Side-chain changes in a minibinder against a fungal NAD(P)H-hydrate epimerase

The target was NAD(P)H-hydrate epimerase from Fusarium vanettenii.

Target sequence: MAIKTLGAKAAAALDQELMSTGAFSIDQLMELAGLAVSQAVYRLQPLESGRRILVACGPGNNGGDGLVAARHLRHYGYNPTVFYPKRSKNDLYQRLAKQLEDLDVPFVDDFSSAVSSTDHIVDAIFGFSFSGEVREPFPAVIQALQETKLPVTSVDAPSSWDIENGPPESGLGSSFMPTALVSLTAPKPLVNHFRGRHFIGGRFVTPAIASKYGFEVPEYKGIDQVVEVETTGQKL

Starting binder sequence: SELDRYIRELFLEIQDADDDDFDLSNFNFDDFDLSDDDRQIVQQAYRTAEQMAQANGGGGQYSPYDSIFADFFLRFLIALRQ

Computed backbone of the complex, before any changes:
């Protein structure tokens, strides 16, 4: 394999180290993660090819990364729209939503209608914490993601995939293959099942930390916060 | 396994609740027939998530209604189950 991956236990330990002895706050890491996602979208969806970006946000930290990405995309000149049906009352997420509202970014209630009015979809619903059955409204959203012909960029993991084993063998999400995947902090074993365009973000990971955990930091250019890497999964 | 079921039920609870309605003190792991080893995993994940939430965003007393705490708790459960 060309890319070393970090299993669930090591990836969680790395996150814990970054936010303890590494001295990062969740605010800082989420801002950098969303910035990386926004830069991946910038490369995948040039402004002249379409400016409408639908960002689907779940209730947890993956959704927070999506909110940050939407804010950066608005500043780049895109027209993001946010689907955020399970709003958190946590101060960080409320401040992220406030920042988007102040930029006149619409929050929409009807995902199917929003899909009809967009050029690119960001899947920020579930990442590392995905653990089984999906509650309303997300089953219909995941179904739409796997059926659409629009480009889809998944944040950290395609929603419905297991962090270790990739897509489920059957049922919801079993045929979901997004156009692009942005692995955050470190790539997880699910990338071995992914066949689209693969990006790595998380430039806050130093080579010393990556070496400690047995993976390699990709070679970032200049001020980039994201690197496109060779896709690990084999086309069948 | 009972730990796998605990994790799946917690994930469902997090998806169903607003922060106002979410209360981990009512998510009773006594309703699960967890082994002693699995109970230690749950306890360790909880303590780790609590420390992380307090250090990074709690600003004071940690709240079990906090979606940041819940995400860390679930993440460490998934990780430690491995």
């Amino acid at each position: 394999m060309a890319i070393k991956t970090l299993g669930a236990k090591a990836a969680a330990a790395l996150d814990q180290e970054l936010m303890s002895t590494g001295a990062f706050s969740i605010d800082q890491l989420m801002e950098l993660a969303g910035l990386a996602v926004s830069q991946a979208v910038y490369r995948l969806q040039p402004l002249e090819s379409g400016r409408r970006i639908l960002v689907a946000c779940g209730p947890g930290n993956n959704g927070g990364d999506g909110l940050v990405a939407a804010r950066h995309l608005r500043h780049y000149g895109y027209n993001p729209t946010v689907f955020y049906p399970k709003r958190s009352k946590n101060d960080l997420y409320q401040r992220l939503a406030k920042q988007l509202e102040d930029l006149d970014v619409p929050f929409v209630d009807d995902f199917s209608s929003a899909v009809s009015s967009t050029d690119h979809i960001v899947d920020a619903i579930f990442g590392f914490s995905f653990s089984g059955e999906v509650r309303e409204p997300f089953p219909a959203v995941i179904q739409a993601l796997q059926e659409t012909k629009l480009p889809v960029t998944s944040v950290d993991a395609p929603s419905s995939w297991d962090i270790e084993n990739g897509p489920p063998e059957s049922g919801l999400g079993s045929s979901f293959m997004p156009t692009a995947l942005v692995s955050l902090t470190a790539p997880k074993p699910l990338v071995n099942h992914f066949r689209g365009r693969h990006f790595i973000g998380g430039r806050f990971v130093t080579p010393a930390i990556a070496s400690k955990y047995g993976f390699e930091v990709p070679e970032y250019k200049g001020i980039d916060q994201v690197v496109e890497v060779e896709t690990t999964g084999q086309k069948l | 396994s009972e730990l796998d079921r605990y994790i799946r039920e917690l994930f469902l609870e997090i998806q169903d609740a607003d922060d106002d309605d979410f209360d981990l003190s009512n998510f009773n792991f006594d309703d699960f027939d967890l082994s002693d080893d699995d109970r230690q995993i749950v306890q360790q994940a909880y303590r780790t998530a609590e420390q992380m939430a307090q250090a990074n965003g709690g600003g004071g007393q940690y709240s079990p209604y906090d979606s940041i705490f819940a995400d860390f708790f679930l993440r460490f459960l998934i990780a430690l189950r491995q």

All structures and binding effects described here were predicted by computation, and none was measured.

1. T48G with D71T ranked far lower than the starting design, which remained the baseline. The binder's Thr48 had rested against target Gln16, and its Asp71 had hydrogen-bonded to target Asn61 and Ser129. The variant could not be placed reliably on the target. Glycine may have loosened helix 2, or threonine may have failed to replace the carboxylate's bonds.

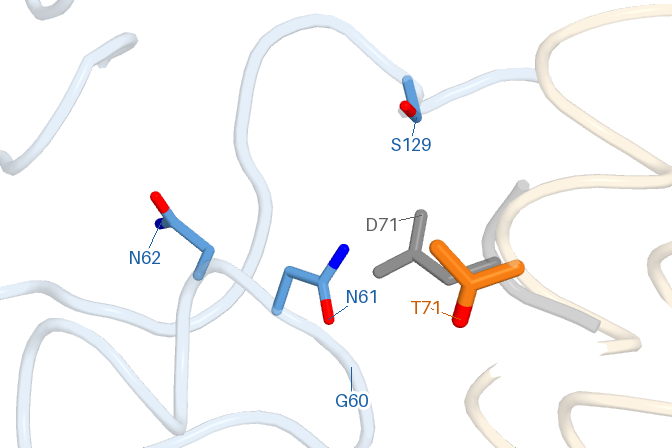
D71T beside target Asn61 and Ser129, with the old side chain gray, the new one orange and target residues blue. Here and below, any dashes link polar atoms that lie close in one sampled model; the text follows the consensus of the predictions, so the two can differ.

2. R75M, in helix 3, outperformed the baseline in silico and replaced it. Arginine had formed a salt bridge with target Asp15 and leaned on Phe128. Methionine gave up the bridge but packed against target Ala12, Asp15 and Phe128, suggesting that nonpolar packing was worth more here than a charge pair.

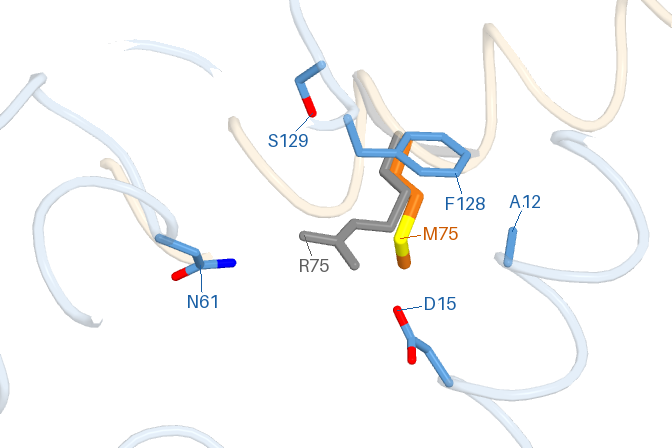
R75M with target Ala12, Asp15 and Phe128.

3. N56Q left the ranking essentially unchanged and was not kept. At this helix 2 position, both amides touched target Ser25 and hydrogen-bonded to the backbone of Ile26. The longer side chain merely traded contact with target Met19 for packing on Ile26.

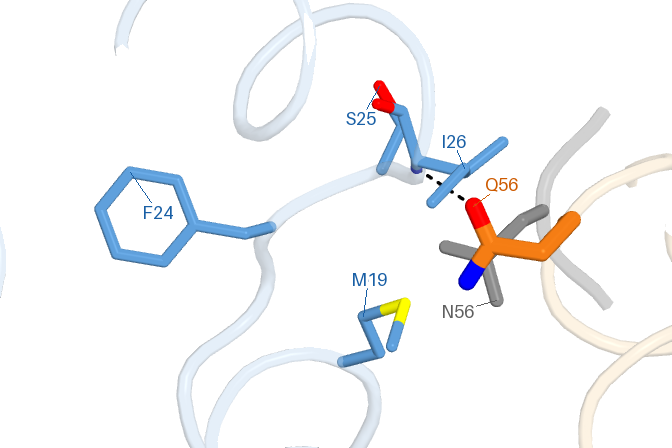
N56Q with target Met19, Ser25 and Ile26.

4. L12F, T48N and I68M together gave a better predicted binder, which became the baseline. In helix 1, Phe12 retained leucine's contacts with target Glu133 and Arg135, adding Val134 and a backbone hydrogen bond to Arg135. Asn48 hydrogen-bonded to target Gln16, which threonine had by then only grazed. Met68 extended isoleucine's packing on target Asn90, Leu92 and Tyr93 to Ile26. Any of the three could have contributed.

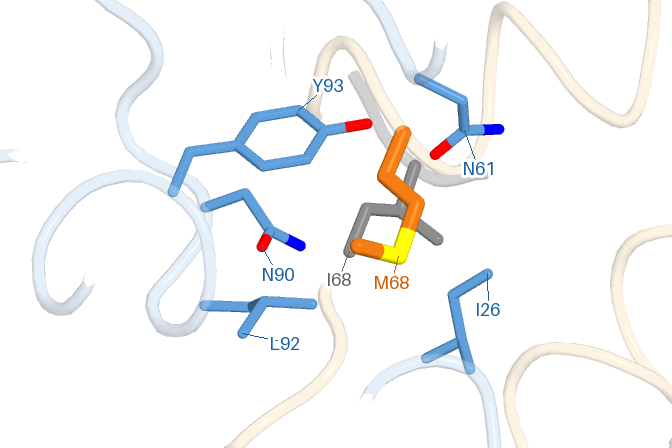
I68M among target Ile26, Asn90, Leu92 and Tyr93.

5. For M52I with N56Q the predicted effect was positive, and both were carried forward. Ile52 stayed against target Gln16 and Met19 but lost methionine's contact with Asp15. Gln56 hydrogen-bonded to the target backbone at Met19, Phe24 and Ile26, where asparagine in this baseline had only packed on Ile26. Since N56Q alone had been neutral earlier, the gain probably depended on Ile52 or on the changed surroundings.

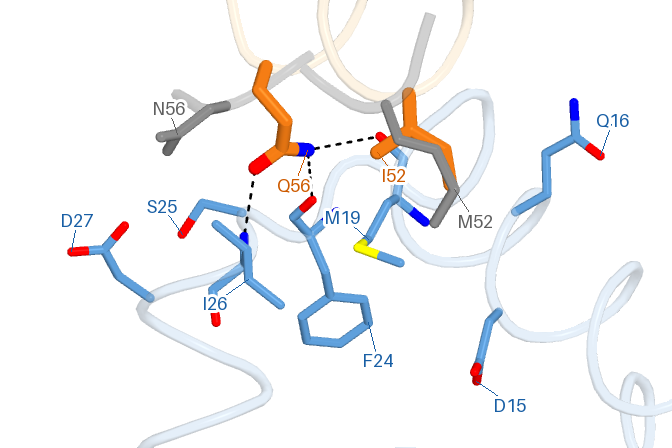
N56Q and M52I near target Gln16, Met19, Phe24 and Ile26.

6. F11Q with F76H was a much poorer predicted binder and was discarded. The binder's Phe11 had lain across target Phe126 and the loop from Ser129 to Val134. Glutamine bonded to the backbone of Ser131 and Glu133 but covered far less, and neighbouring helix 1 residues lost contacts with target Arg135. His76 preserved phenylalanine's contacts with target Ala12 and Gln16, so the visible disruption centred on position 11.

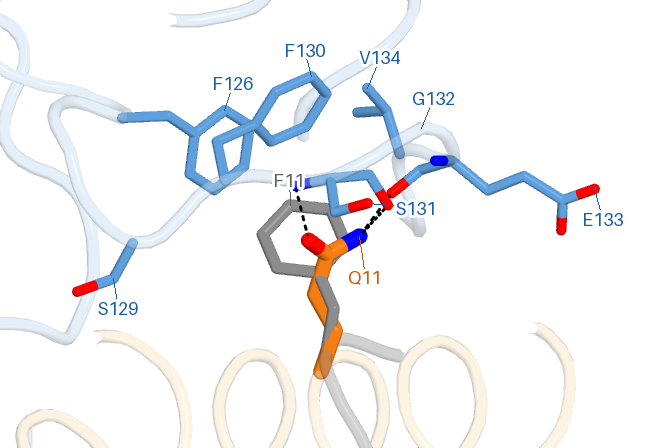
F11Q against target Phe126 and the Ser129 to Val134 loop.

7. R8K, F11G and F12Q ranked about level with the baseline, which was retained. Lys8 touched target Gly132 as arginine had, while Gly11 barely reached Ser131. Gln12 packed on target Gly132, Glu133 and Arg135 and bonded to the Glu133 backbone. This may have compensated for the missing rings, but the contacts did not readily explain why so much packing proved dispensable.

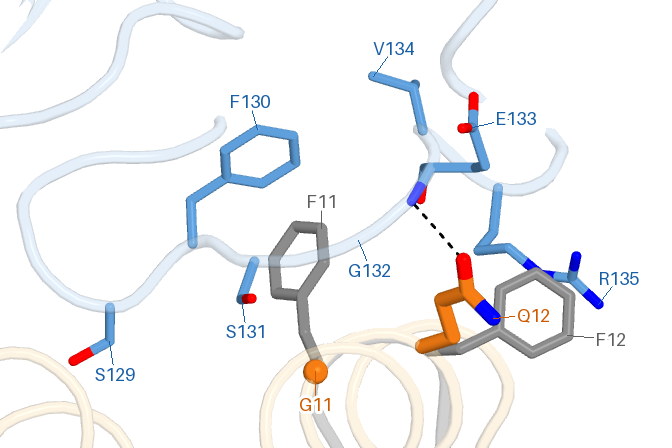
F11G and F12Q beside target Ser131, Gly132, Glu133 and Arg135.

8. D66S, L74A and M75K underperformed severely in silico and were dropped. Ser66, in the loop before helix 3, lost aspartate's hydrogen bond to target Asn90, and Ala74 gave up most of leucine's contact with target Ser129. Lys75 kept the packing on target Ala12 and Phe128 and restored a salt bridge to Asp15. As with arginine, that charge may have been costly to bury, although the two shortened side chains could equally have been responsible.

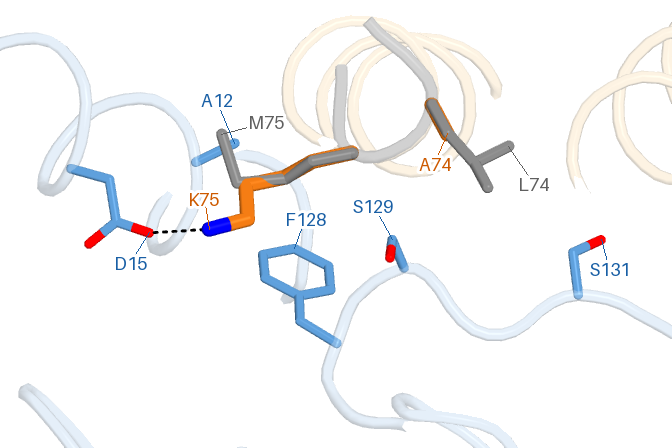
M75K and L74A with target Ala12, Asp15, Phe128 and Ser129.

9. The predicted effect of Q15W, N48S and M68N was strongly negative, so the baseline stood. The binder's Gln15 had hydrogen-bonded to the target backbone at Glu133 and Arg135. Tryptophan lost those bonds and reached toward target Pro59, Lys86 and Phe138, while binder Phe11 lost part of its packing. Ser48 bonded to target Gln16, and Asn68 replaced methionine's broad hydrophobic contact with a hydrogen bond to target Asn90. Positions 15 and 68 were both plausible sources of the decline.

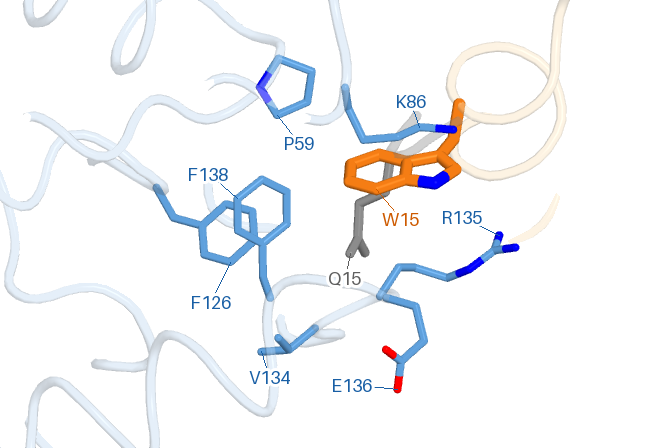
Q15W among target Pro59, Lys86, Arg135 and Phe138.

10. D18Y, F72L and M75R ranked far lower and were not adopted. The binder's loop residue Asp18 had sat by target Lys86, Arg87 and Lys89, a basic stretch suited to an acid, and its Phe72 had covered target Met19 and Ile26. The variant removed that charge, shrank that hydrophobic side chain and returned arginine to position 75. No dependable bound arrangement emerged to distinguish these effects.

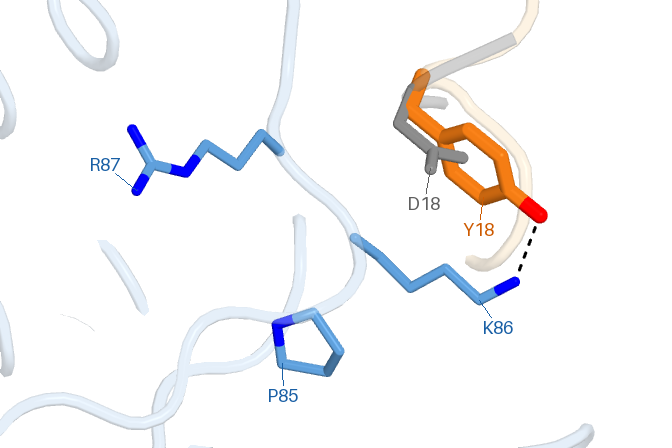
D18Y near target Pro85, Lys86 and Arg87.

11. D19E made no appreciable difference to predicted binding and was set aside. Both acids in this binder loop only brushed target Lys89, so the change preserved the charge and had little contact to disturb.

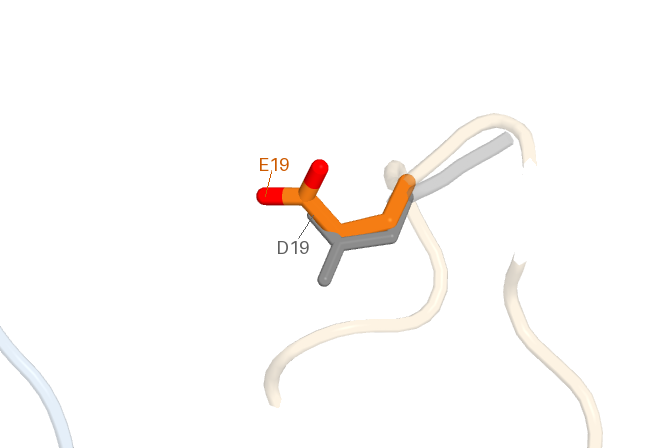
D19E, with no target residue near enough to be drawn.

12. F11Q with D19E gave a far poorer predicted binder, leaving the baseline in place. Gln11 again exchanged broad ring packing for backbone bonds to target Ser131 and Glu133, and binder Glu13 lost its salt bridge to target Arg135. Glu19 remained peripheral and had been neutral alone, which implicated the glutamine.

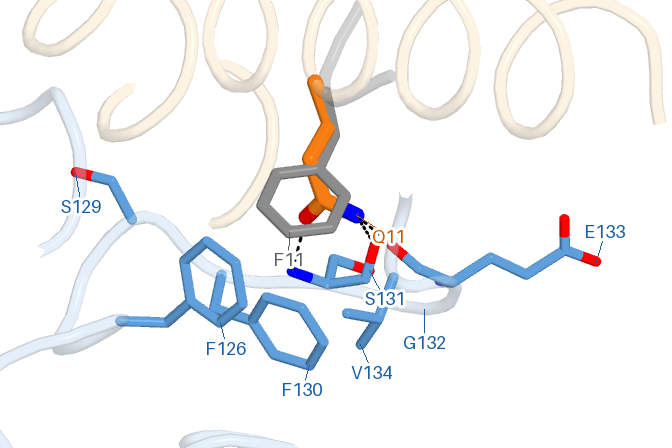
F11Q with target Phe126, Phe130, Ser131 and Glu133.

13. Q15M, D20E and M75E underperformed by a wide margin in silico and were rejected. No reliable complex was obtained, so the causes could only be inferred. Methionine could not reproduce Gln15's side-chain bonds to the target backbone, and Glu75 would have brought negative charge near target Asp15. Glu20 retained the charge with which Asp20 had paired with target Lys89, making it the mildest change chemically.

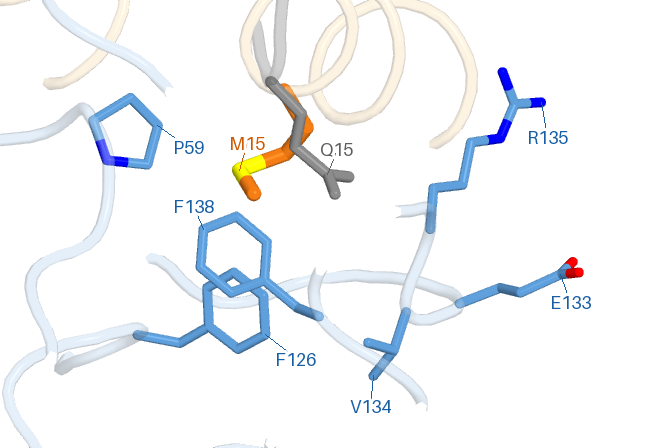
Q15M near target Phe126, Glu133, Val134 and Arg135.

14. R8Y, F12K and Q56W ranked lower, and none was kept. Tyr8 added a hydrogen bond to target Glu133, but Lys12 placed a positive charge close to target Arg135. Trp56 lost glutamine's backbone bonds and made no stable contact with the target. Repulsion and the lost bonds may together have outweighed the tyrosine's contribution.

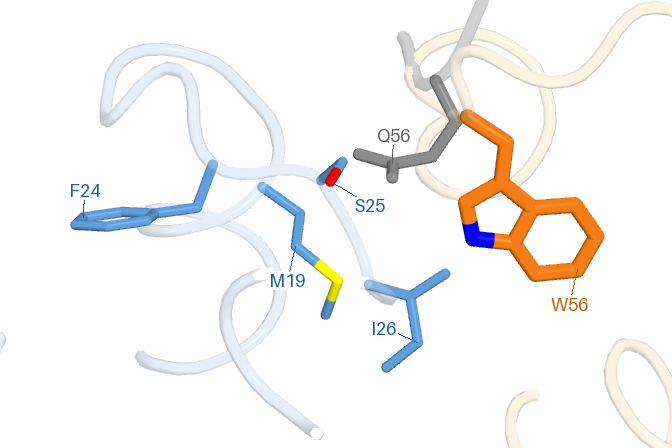
Q56W beside target Met19, Phe24, Ser25 and Ile26.

15. F11Q alone had a strongly negative predicted effect and was discarded. Glutamine bonded to the target backbone at Ser131 and Glu133 but packed only on Ser131, while binder Phe12 and Glu13 lost their bonds to target Arg135. This change was thus sufficient to account for the declines in variants 6 and 12. Because glycine had been tolerated in variant 7, lost bulk was an incomplete explanation, and the amide itself may have fitted the loop poorly.

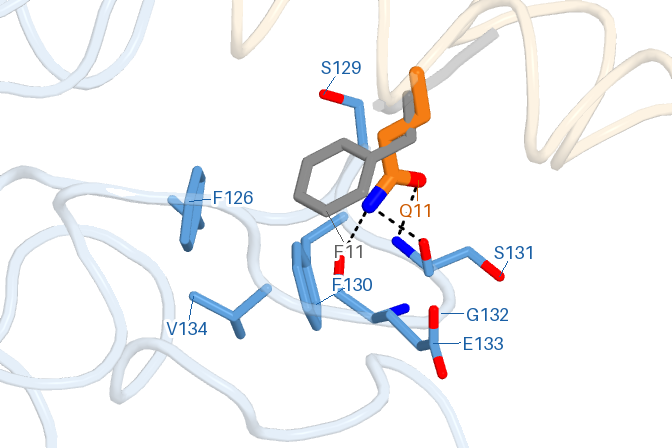
F11Q alongside the target loop from Ser129 to Val134.

16. F12N, D37E and Q51E produced a poorer predicted binder and were not retained. Asn12 bonded to the backbone of target Glu133 but lost phenylalanine's contact with Val134, and binder Phe11 also lost some packing. In helix 2, position 37 made no lasting target contact with either acid, while Glu51 kept glutamine's hydrogen bond to target Gln16. The short asparagine seemed the likeliest cause.

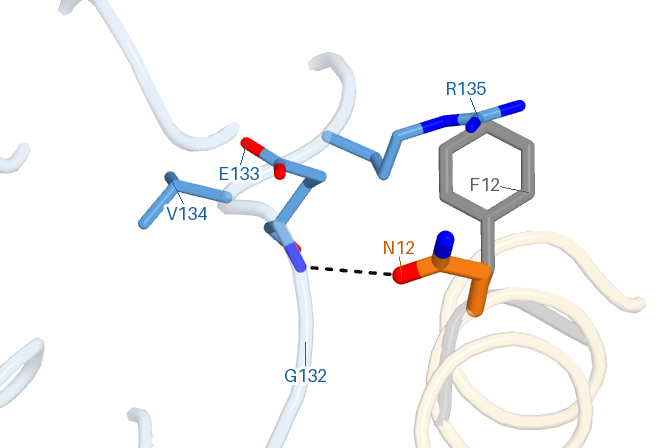
F12N with target Glu133, Val134 and Arg135.

17. Q51E alone ranked about the same as the baseline and was not adopted. Glutamate still hydrogen-bonded to target Gln16, and losing glutamine's packing there had no evident cost. This strengthened the case against F12N in the preceding variant.

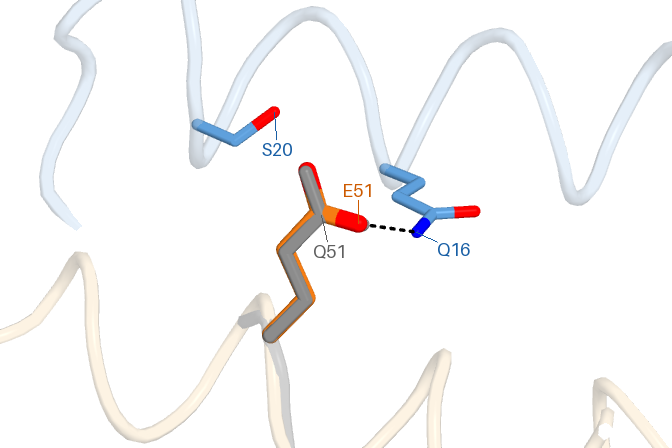
Q51E near target Gln16 and Ser20.

The best design was variant 5, which carried L12F, T48N, M52I, N56Q, I68M and R75M. It ranked far higher than the starting design, and its interface was predicted with confidence.

Final binder sequence: SELDRYIRELFFEIQDADDDDFDLSNFNFDDFDLSDDDRQIVQQAYRNAEQIAQAQGGGGQYSPYDSMFADFFLMFLIALRQ

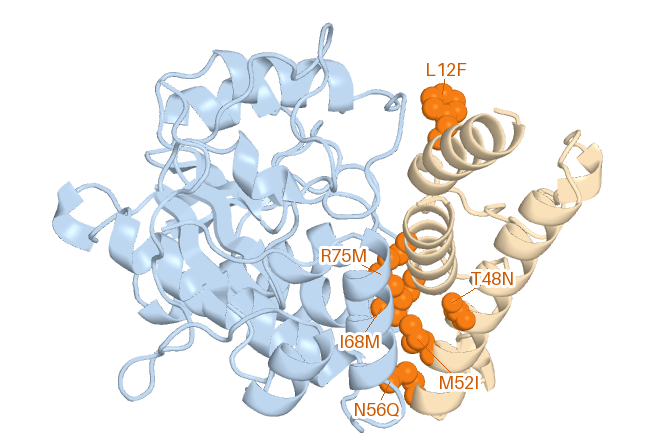
The final complex, with the target pale blue, the binder pale orange and side chains that differ from the start shown as orange spheres.

Overall, the predictions favored a nonpolar face on binder helix 3, with Met68 and Phe72 around target Ile26 and Met75 against target Ala12 and Phe128. Methionine over arginine at position 75 was the only gain isolated to one change. On helix 1, they favored Phe11 and Phe12 along the target's Ser129 to Arg135 loop, although a variant with glycine and glutamine there ranked about as well. On helix 2, Asn48 and Ile52 met target Gln16, and position 51 accepted an amide or an acid. The preferred design also used Gln15 and Gln56 to bond to the target backbone, Asp71 to bond to target Asn61 and Ser129, and acids at positions 13, 16, 18 and 20 to face target Arg135, Lys86 and Lys89.

The predictions most clearly disfavored glutamine at position 11. On less direct evidence, mostly from combined changes, they also argued against charge at position 75, lysine or asparagine at 12, a small polar residue at 68, and replacing the hydrogen-bonding amides at 15 and 56 with large hydrophobic side chains.